# Design review: a nanobody against the STARD9 FHA domain

The target is the FHA domain of human StAR-related lipid transfer protein 9 (STARD9).

Target sequence: LKEGTTKIGRIDSDQEQDIVLQGQWIERDHCTITSACGVVVLRPARGARCTVNGREVTASCRLTQGAVITLG

Starting nanobody, numbered sequentially along the chain: EVQLVESGGGLVQPGGSLTLSCAASGSIYSILDMAWYRQAPGKKRELVAGITSFGLLIYMDSVKGRFTISRDNAKNSVYLQMNSLRAEDTAVYYCTAEVIDEESDKRHRYWGQGTLVTVSS

Predicted complex (target, then binder):
Amino acid sequence: LKEGTTKIGRIDSDQEQDIVLQGQWIERDHCTITSACGVVVLRPARGARCTVNGREVTASCRLTQGAVITLG
Amino acid sequence: EVQLVESGGGLVQPGGSLTLSCAASGSIYSILDMAWYRQAPGKKRELVAGITSFGLLIYMDSVKGRFTISRDNAKNSVYLQMNSLRAEDTAVYYCTAEVIDEESDKRHRYWGQGTLVTVSS
């Protein structure tokens, strides 16, 4: 996971994605993960299905070490 | 130079299990992440599961609860335990890692040659 922003989404997005996903429930710009100064935050796009530790998240969510993220 | 070597693929019946292994070797300063991708015939390569140096575990929803990714940092290895396998899991599975190379001191992404998993009755 790189310092800065990792973009996660489909290959047909207008933006280049760092991690490319495919699937029925994957948005073009599905989410981003930002890592800075030891703080890691997941930012789901509007309507993008994301879970953290089994819990669906729709807003920015700070991640802790060992968090389990499911996309789609 | 860094090499990734996959093993553990094969033919298995639906509902069966396989464990994939991948070992990284070579001029490694640090491994930032390791992941498994797969590519079925006629399809694009897709992420299956990943594990980062921060300890995040990332799964595609279709494999959650069935596949488990793990990492052994002392062996520079990543594993994918695959349970409850289905026909749609049939693909070539590729190990990948982003590594800081000792020689260049720069980040590079390396890929294995792939290991075939076939789920068929």
């Amino acid at each position: 996971l790189k310092e800065g922003t990792t973009k996660i989404g489909r290959i047909d997005s207008d933006q280049e994605q760092d991690i490319v996903l495919q699937g029925q429930w994957i948005e073009r710009d599905h989410c981003t993960i930002t890592s800075a100064c030891g703080v890691v935050v997941l930012r789901p796009a509007r309507g993008a299905r994301c879970t953290v530790n089994g819990r669906e998240v729709t807003a920015s969510c700070r991640l802790t070490q060992g968090a389990v993220i499911t996309l789609g | 130079e860094v090499q990734l070597v996959e093993s553990g693929g094969g033919l298995v019946q639906p509902g069966g299990s396989l464990t994939l292994s991948c070992a990284a070797s070579g001029s490694i300063y640090s491994i930032l992440d390791m992941a498994w991708y797969r590519q079925a015939p006629g399809k694009k390569r897709e992420l299956v599961a990943g594990i980062t140096s921060f300890g995040l575990l990332i799964y595609m929803d279709s494999v959650k609860g069935r596949f488990t990714i793990s990492r052994d940092n002392a062996k520079n290895s990543v594993y994918l335990q695959m349970n409850s396998l289905r026909a749609e899991d049939t693909a070539v599975y590729y190990c990948t890692a982003e590594v800081i190379d000792e020689e260049s001191d720069k980040r590079h992404r390396y890929w294995g040659q792939g290991t075939l998993v076939t789920v068929s009755s």

All structures and changes in binding described here are computed predictions, not measurements.

## CDR2 near target Val40 and Leu63

The first candidate makes Phe54His in the starting nanobody, the initial template. The phenylalanine rests against target Val40, Thr64 and Gln65. The predicted effect on binding is unfavorable, and the template stands. The mutant has no reliably modelled pose, so its contacts cannot explain the result, though a smaller, more polar ring may suit this surface less well.

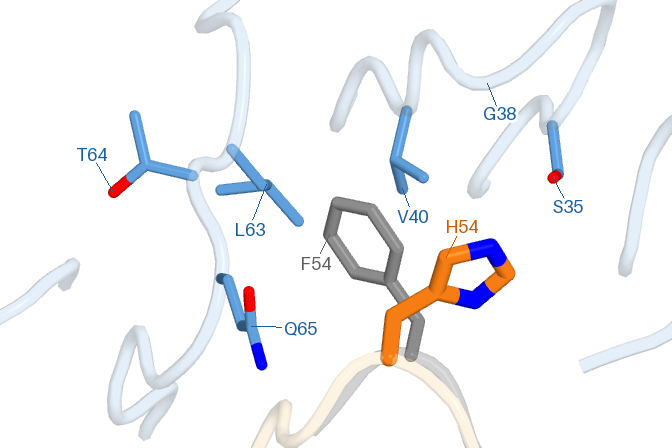
Phe54His, with the old side chain in gray, the new one in orange, and target residues including Val40, Thr64 and Gln65 in blue. The close-ups each come from a single predicted structure, whose polar contacts are dashed; the text follows the consensus of the predictions, so the two can differ.

Leu56Ile reshapes a binder side chain lying against target Leu63, Ala67 and Ile69. In the model, it leaves the nanobody about as good at binding, and it is not adopted. Isoleucine trades target Ala67 for Val40 and keeps the other neighbors, suggesting that this hydrophobic patch accepts either branching pattern.

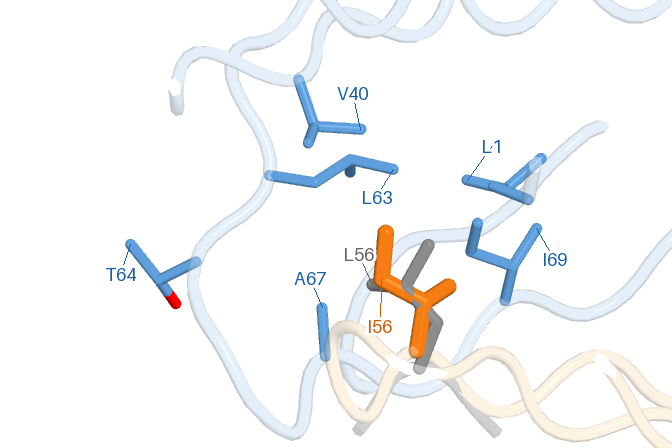
Leu56Ile among target Val40, Leu63, Ala67 and Ile69.

## CDR1 near target Leu1

Leu32His replaces a binder leucine that only grazes target Leu1. Predicted binding increases, and this candidate becomes the template. Histidine hardly reaches the target either, but neighboring binder Asp33 gains a hydrogen bond to the backbone of target Leu1, so the benefit may be indirect.

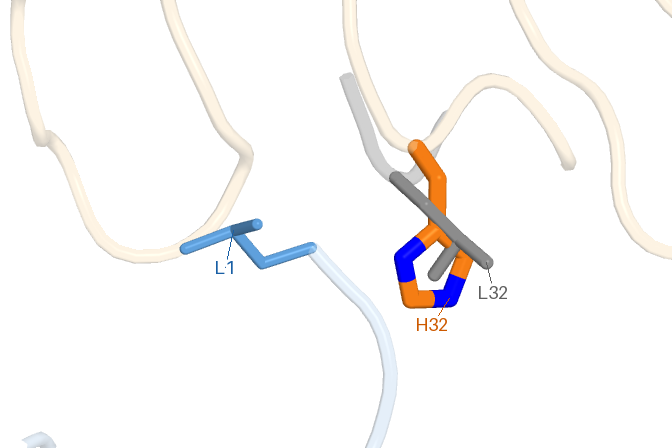
Leu32His beside target Leu1.

Asp33Val removes that same aspartate, along with its hydrogen bond to target Leu1. Put simply, the nanobody is predicted to stick far more tightly, and the mutation joins the template. The pose shifts: binder Val33 and Leu47 settle against target Ile19, binder Leu56 reaches target Ile33, and binder Tyr37 hydrogen-bonds to the backbone of target Val20. Replacing a charge that is costly to bury with a small hydrophobic group probably lets this face seat more snugly.

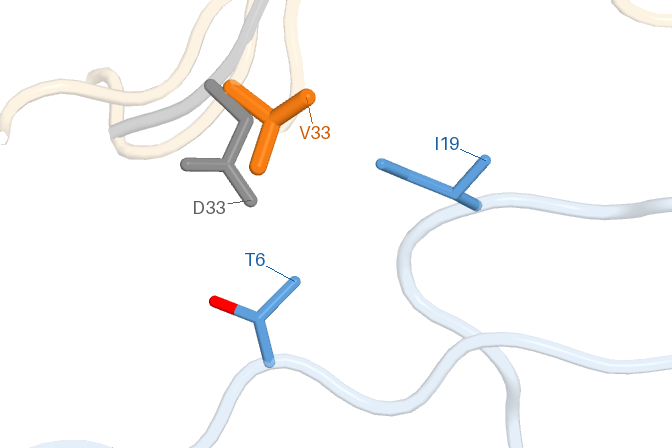
Asp33Val near target Thr6 and Ile19, with the old binder laid onto the new pose.

## CDR3 around target Asp18, and the CDR2 strand

The next candidate combines Phe54His with Arg109His. In the shifted pose, the phenylalanine touches target Ser35, while the arginine hydrogen-bonds to the backbone of target Gln17 and Asp18. The pair seems not to matter for predicted binding and is set aside. His54 stays against target Ser35, whereas binder His109 only brushes the target. A new contact between binder Arg107 and target Glu16 may offset some of the loss.

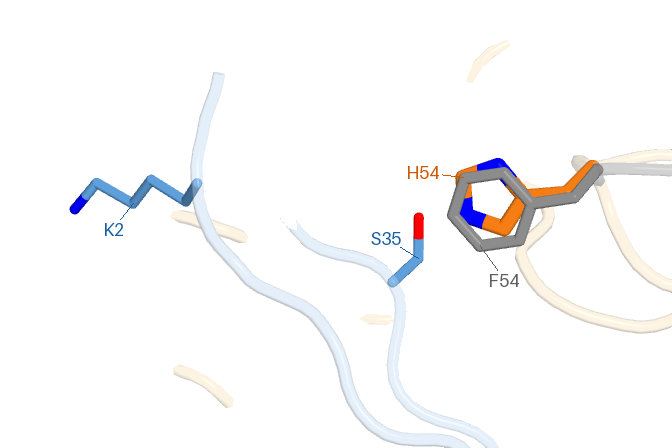
Phe54His near target Lys2 and Ser35.

Glu98Asn and Arg109Asn together remove a binder glutamate pressed against the like-charged target Asp18 and the arginine that bonds to the backbone there. They leave a roughly equal binder in the prediction, so the template is unchanged. Asn98 still touches target Asp18, but binder Asn109 scarcely does. Relief of charge repulsion may balance the lost hydrogen bonds.

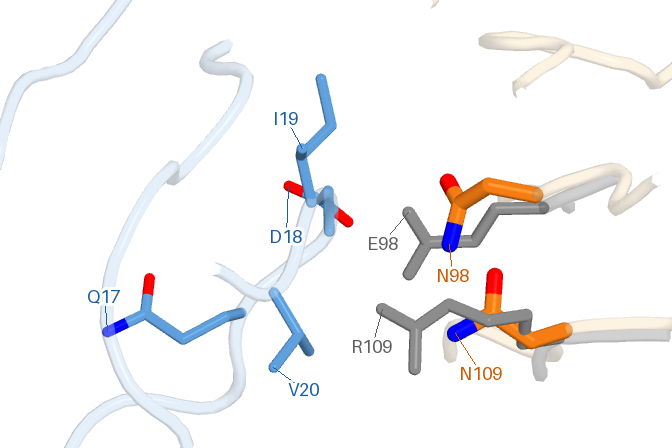
Arg109Asn and Glu98Asn beside target Gln17, Asp18, Ile19 and Val20.

Tyr59Trp enlarges a binder residue whose ring lies on target Val68 and whose backbone pairs with target Ile69 and Leu71. The computed effect is strongly unfavorable, and tyrosine stays. Tryptophan still meets target Val68 but loses the backbone bond to Leu71, and binder Leu57 loses its bond to target Ala67. The bulkier ring probably disturbs the pairing between the strands.

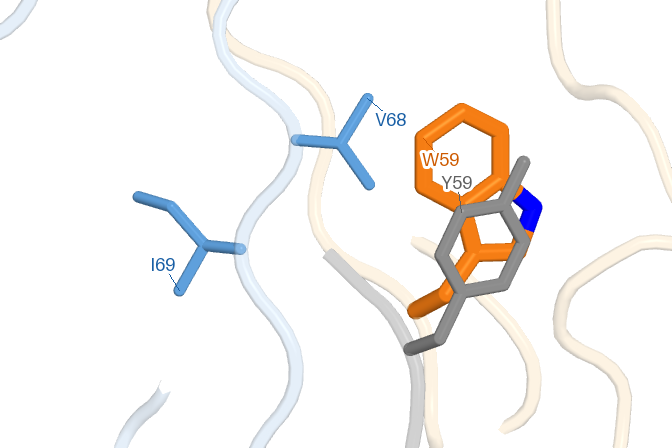
Tyr59Trp beside target Val68 and Ile69.

Arg107Tyr replaces a binder arginine that forms a salt bridge with target Asp18 while sitting near the like-charged target Lys7. In the model, the nanobody appears far worse at binding, and the mutation is dropped. Tyrosine touches target Asp18 and hydrogen-bonds to the backbone of target Lys2, but binder Val33 and Leu47 come away from target Ile19. The salt bridge may help hold the pose that supports this hydrophobic packing.

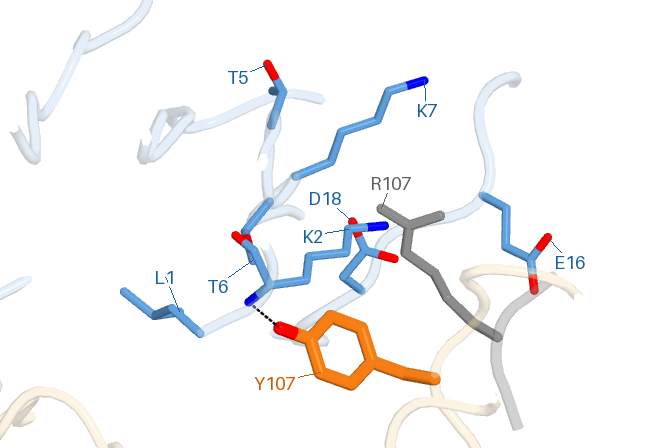
Arg107Tyr among target Lys2, Lys7, Glu16 and Asp18.

Gly55Ser adds a small side chain where the binder only skims target Gly66. The predicted change in binding is essentially none, and glycine remains. Serine makes a backbone hydrogen bond with target Gly66, while binder Met60 leaves target Ile26. Gains and losses across the interface plausibly cancel.

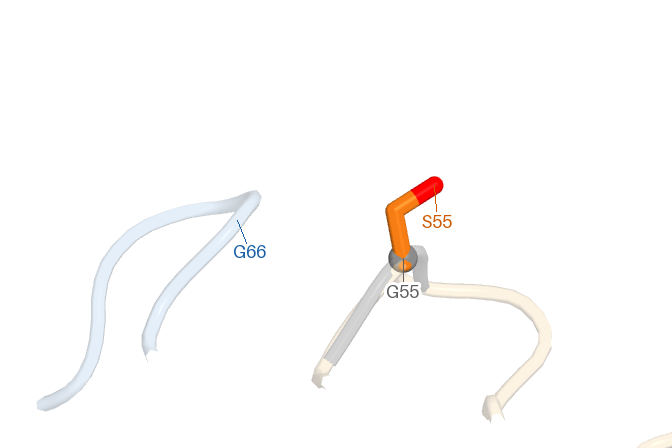
Gly55Ser beside target Gly66.

Ile58Met and Arg109Ser alter a binder isoleucine nestled against target Ile69 and Leu71, and the arginine bonded to the backbone of target Gln17 and Asp18. This nanobody is expected to stick far less tightly, so neither mutation is kept. Methionine turns to target Ile19, serine finds no lasting partner, and binder Asp61 loses its backbone bond to target Leu71. Both the strand pairing and the CDR3 contact seem to suffer, and their shares cannot be separated.

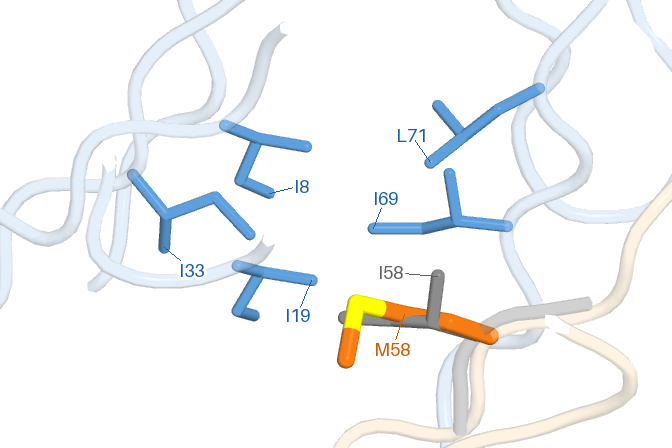
Ile58Met among target Ile19, Ile69 and Leu71.

Arg109His now comes alone, replacing the side chain that bonds to target Gln17 and Asp18. It seems to hurt predicted binding, and the template keeps arginine. Histidine leans on target Asp18 without those backbone bonds, probably for lack of reach. The contacts do not explain why the same mutation is tolerated alongside Phe54His.

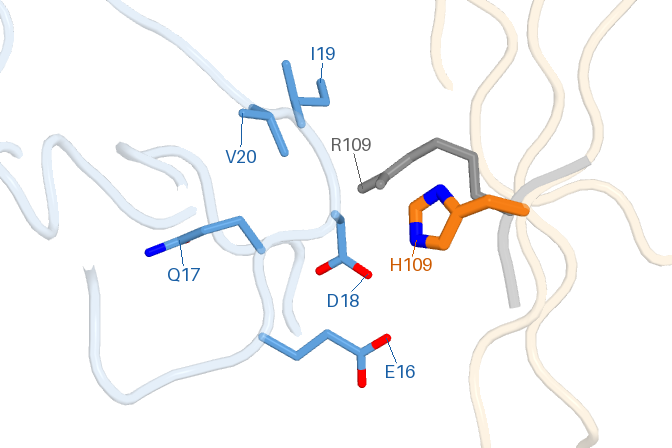
Arg109His near target Glu16, Gln17 and Asp18.

## The CDR2 turn and CDR3 position 98

Phe54Tyr adds a hydroxyl to the binder ring that touches target Ser35. It leaves a weaker predicted binder and is not retained. Tyrosine keeps that contact, reaches target Leu1, Ile33 and Val40, and hydrogen-bonds to target Thr6. These added contacts do not account for the decline, though the cost of burying a polar group might.

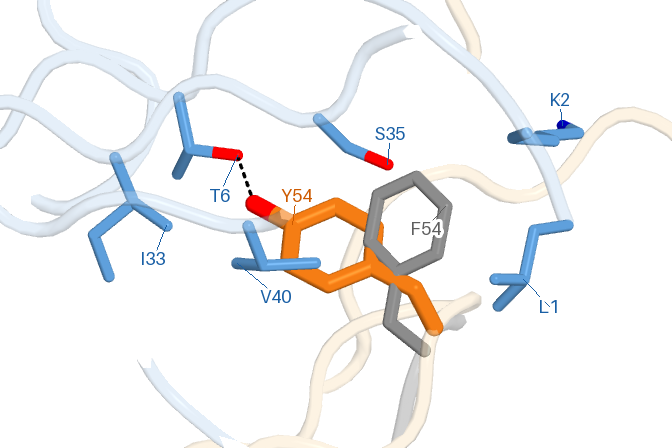
Phe54Tyr among target Leu1, Thr6, Ile33, Ser35 and Val40.

Gly55Val puts a branched side chain on the binder glycine at the fringe of target Gly66. The modelled effect is unfavorable, and the template stands. As with serine, a backbone bond to target Gly66 appears and binder Met60 leaves target Ile26. Since serine is tolerated, valine's bulk or branching may fit the turn poorly.

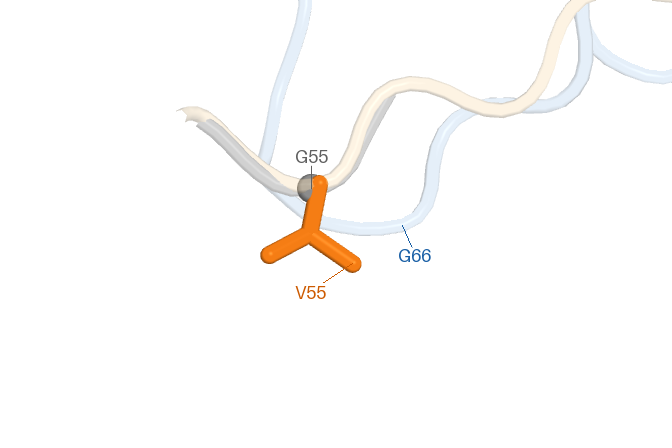
Gly55Val beside target Gly66.

Glu98Tyr and Glu102Asp change the binder glutamate next to target Asp18 and another that forms a salt bridge with target Lys2. In the model, the pair leaves the nanobody slightly better at binding, and both enter the template. Tyrosine hydrogen-bonds to target Asp18, aspartate preserves the salt bridge, and binder Phe54 gains a backbone bond to target Gln65. Exchanging repulsion for a hydrogen bond is a plausible reason, but neither mutation is tested alone.

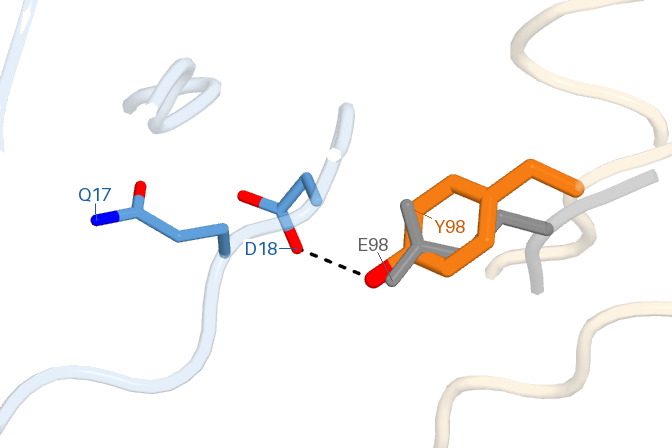
Glu98Tyr beside target Gln17 and Asp18.

Gly55Asp comes with Leu56Ile. In this template, the glycine's backbone bonds to target Gly66, and the leucine sits against target Ile33, Leu63 and Ile69. Predicted binding decreases, and both are discarded. Aspartate adds a hydrogen bond to target Gln65, but binder Phe54 loses its own bond there, and isoleucine no longer reaches target Ile33. The turn may be displaced. Leu56Ile is neutral on the starting template, but the pose has since changed, so aspartate cannot take all the blame.

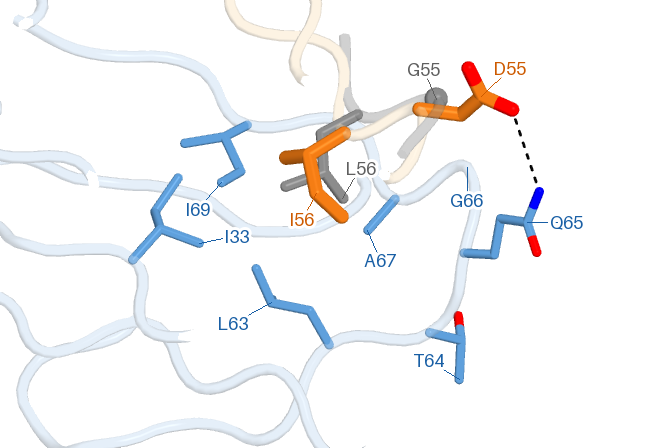
Leu56Ile and Gly55Asp near target Ile33, Leu63, Gln65, Gly66 and Ile69.

Phe54His returns on the current template, where the phenylalanine touches target Leu1, Val40, Thr64 and Gln65 and bonds to Gln65 through its backbone. The nanobody is predicted to hold on less tightly, and phenylalanine stays. Histidine instead hydrogen-bonds to target Ser35 and the backbone of target Lys2, while binder Gly55 loses its bond to target Gly66. The new polar contacts apparently fail to repay the lost packing.

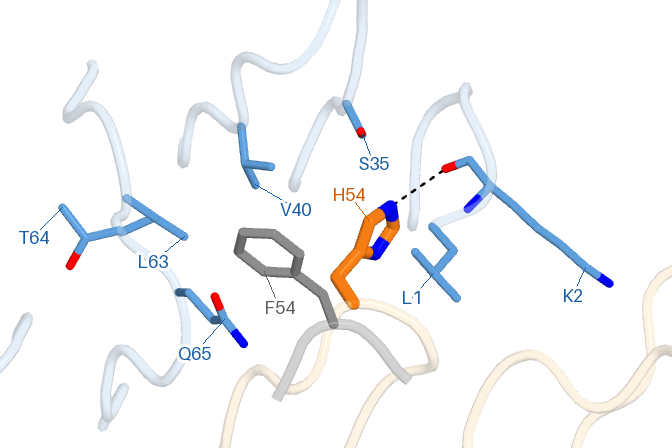
Phe54His among target Leu1, Lys2, Ser35, Val40 and Gln65.

Phe54Asn and Tyr98Lys replace that same ring and the binder tyrosine bonded to target Asp18. Together they seem to hurt computed binding and are not carried forward. Lysine forms salt bridges with target Glu16 and Asp18, but asparagine makes only glancing contact, and binder Gly55 again loses its backbone bond. Lost packing at the turn may outweigh the charge pairing, although the lysine's own effect is unknown.

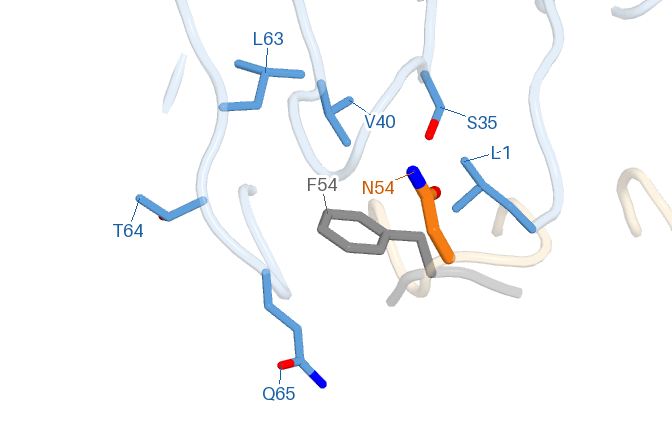
Phe54Asn near target Ser35, Val40, Thr64 and Gln65.

Tyr98His changes only the binder ring that touches and hydrogen-bonds to target Asp18. It leaves a weaker binder in the prediction, so tyrosine remains. Histidine makes the same kinds of contact, while binder Phe54 loses its backbone bond to target Gln65. The local contacts offer no clear explanation.

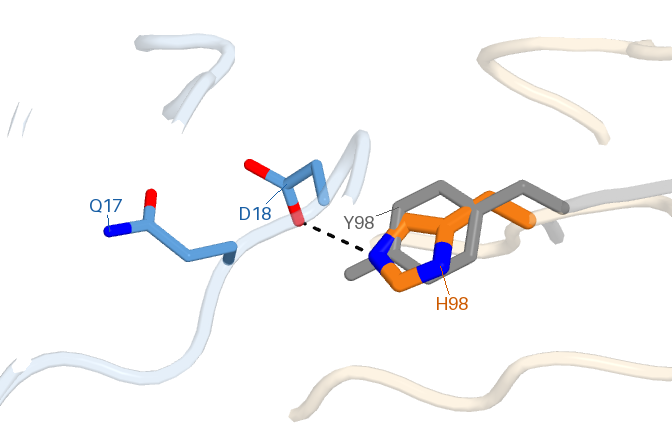
Tyr98His beside target Gln17 and Asp18.

## The whole interface

The best design carries Leu32His, Asp33Val, Glu98Tyr and Glu102Asp. It is predicted to bind far better than the starting nanobody, and its interface is modelled with confidence.

Final sequence: EVQLVESGGGLVQPGGSLTLSCAASGSIYSIHVMAWYRQAPGKKRELVAGITSFGLLIYMDSVKGRFTISRDNAKNSVYLQMNSLRAEDTAVYYCTAYVIDDESDKRHRYWGQGTLVTVSS

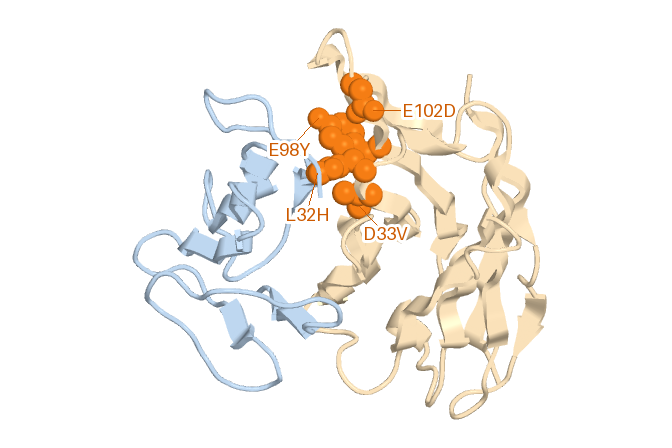
The final complex, with the target in pale blue, the binder in pale orange, and side chains that differ from the start as orange spheres.

The predictions favor a binder whose Leu57, Tyr59 and Asp61 pair backbone to backbone with the target from Ala67 to Leu71, supported by aliphatic side chains at binder positions 56 and 58. Candidates that fray this pairing, through Tyr59Trp or Ile58Met with Arg109Ser, fare far worse. In the adjoining binder turn, the preference is for phenylalanine over more polar residues at 54, and for glycine or serine over valine at 55.

In CDR1, the largest predicted gain comes from a small hydrophobic valine in place of aspartate at 33, facing target Ile19. Histidine at binder position 32 also helps, and in the final model it hydrogen-bonds to target Thr6.

In CDR3, the predictions favor hydrogen-bond donors and positive charge around target Asp18, supplied by binder Tyr98, Arg107 and Arg109. Losing Arg107 to tyrosine is very costly, whereas losing Arg109 is tolerated in some combinations. An acidic residue at binder position 102 pairs with target Lys2. Above all, the predictions argue against gaining new contacts at the expense of the paired strand or the hydrophobic packing beside it.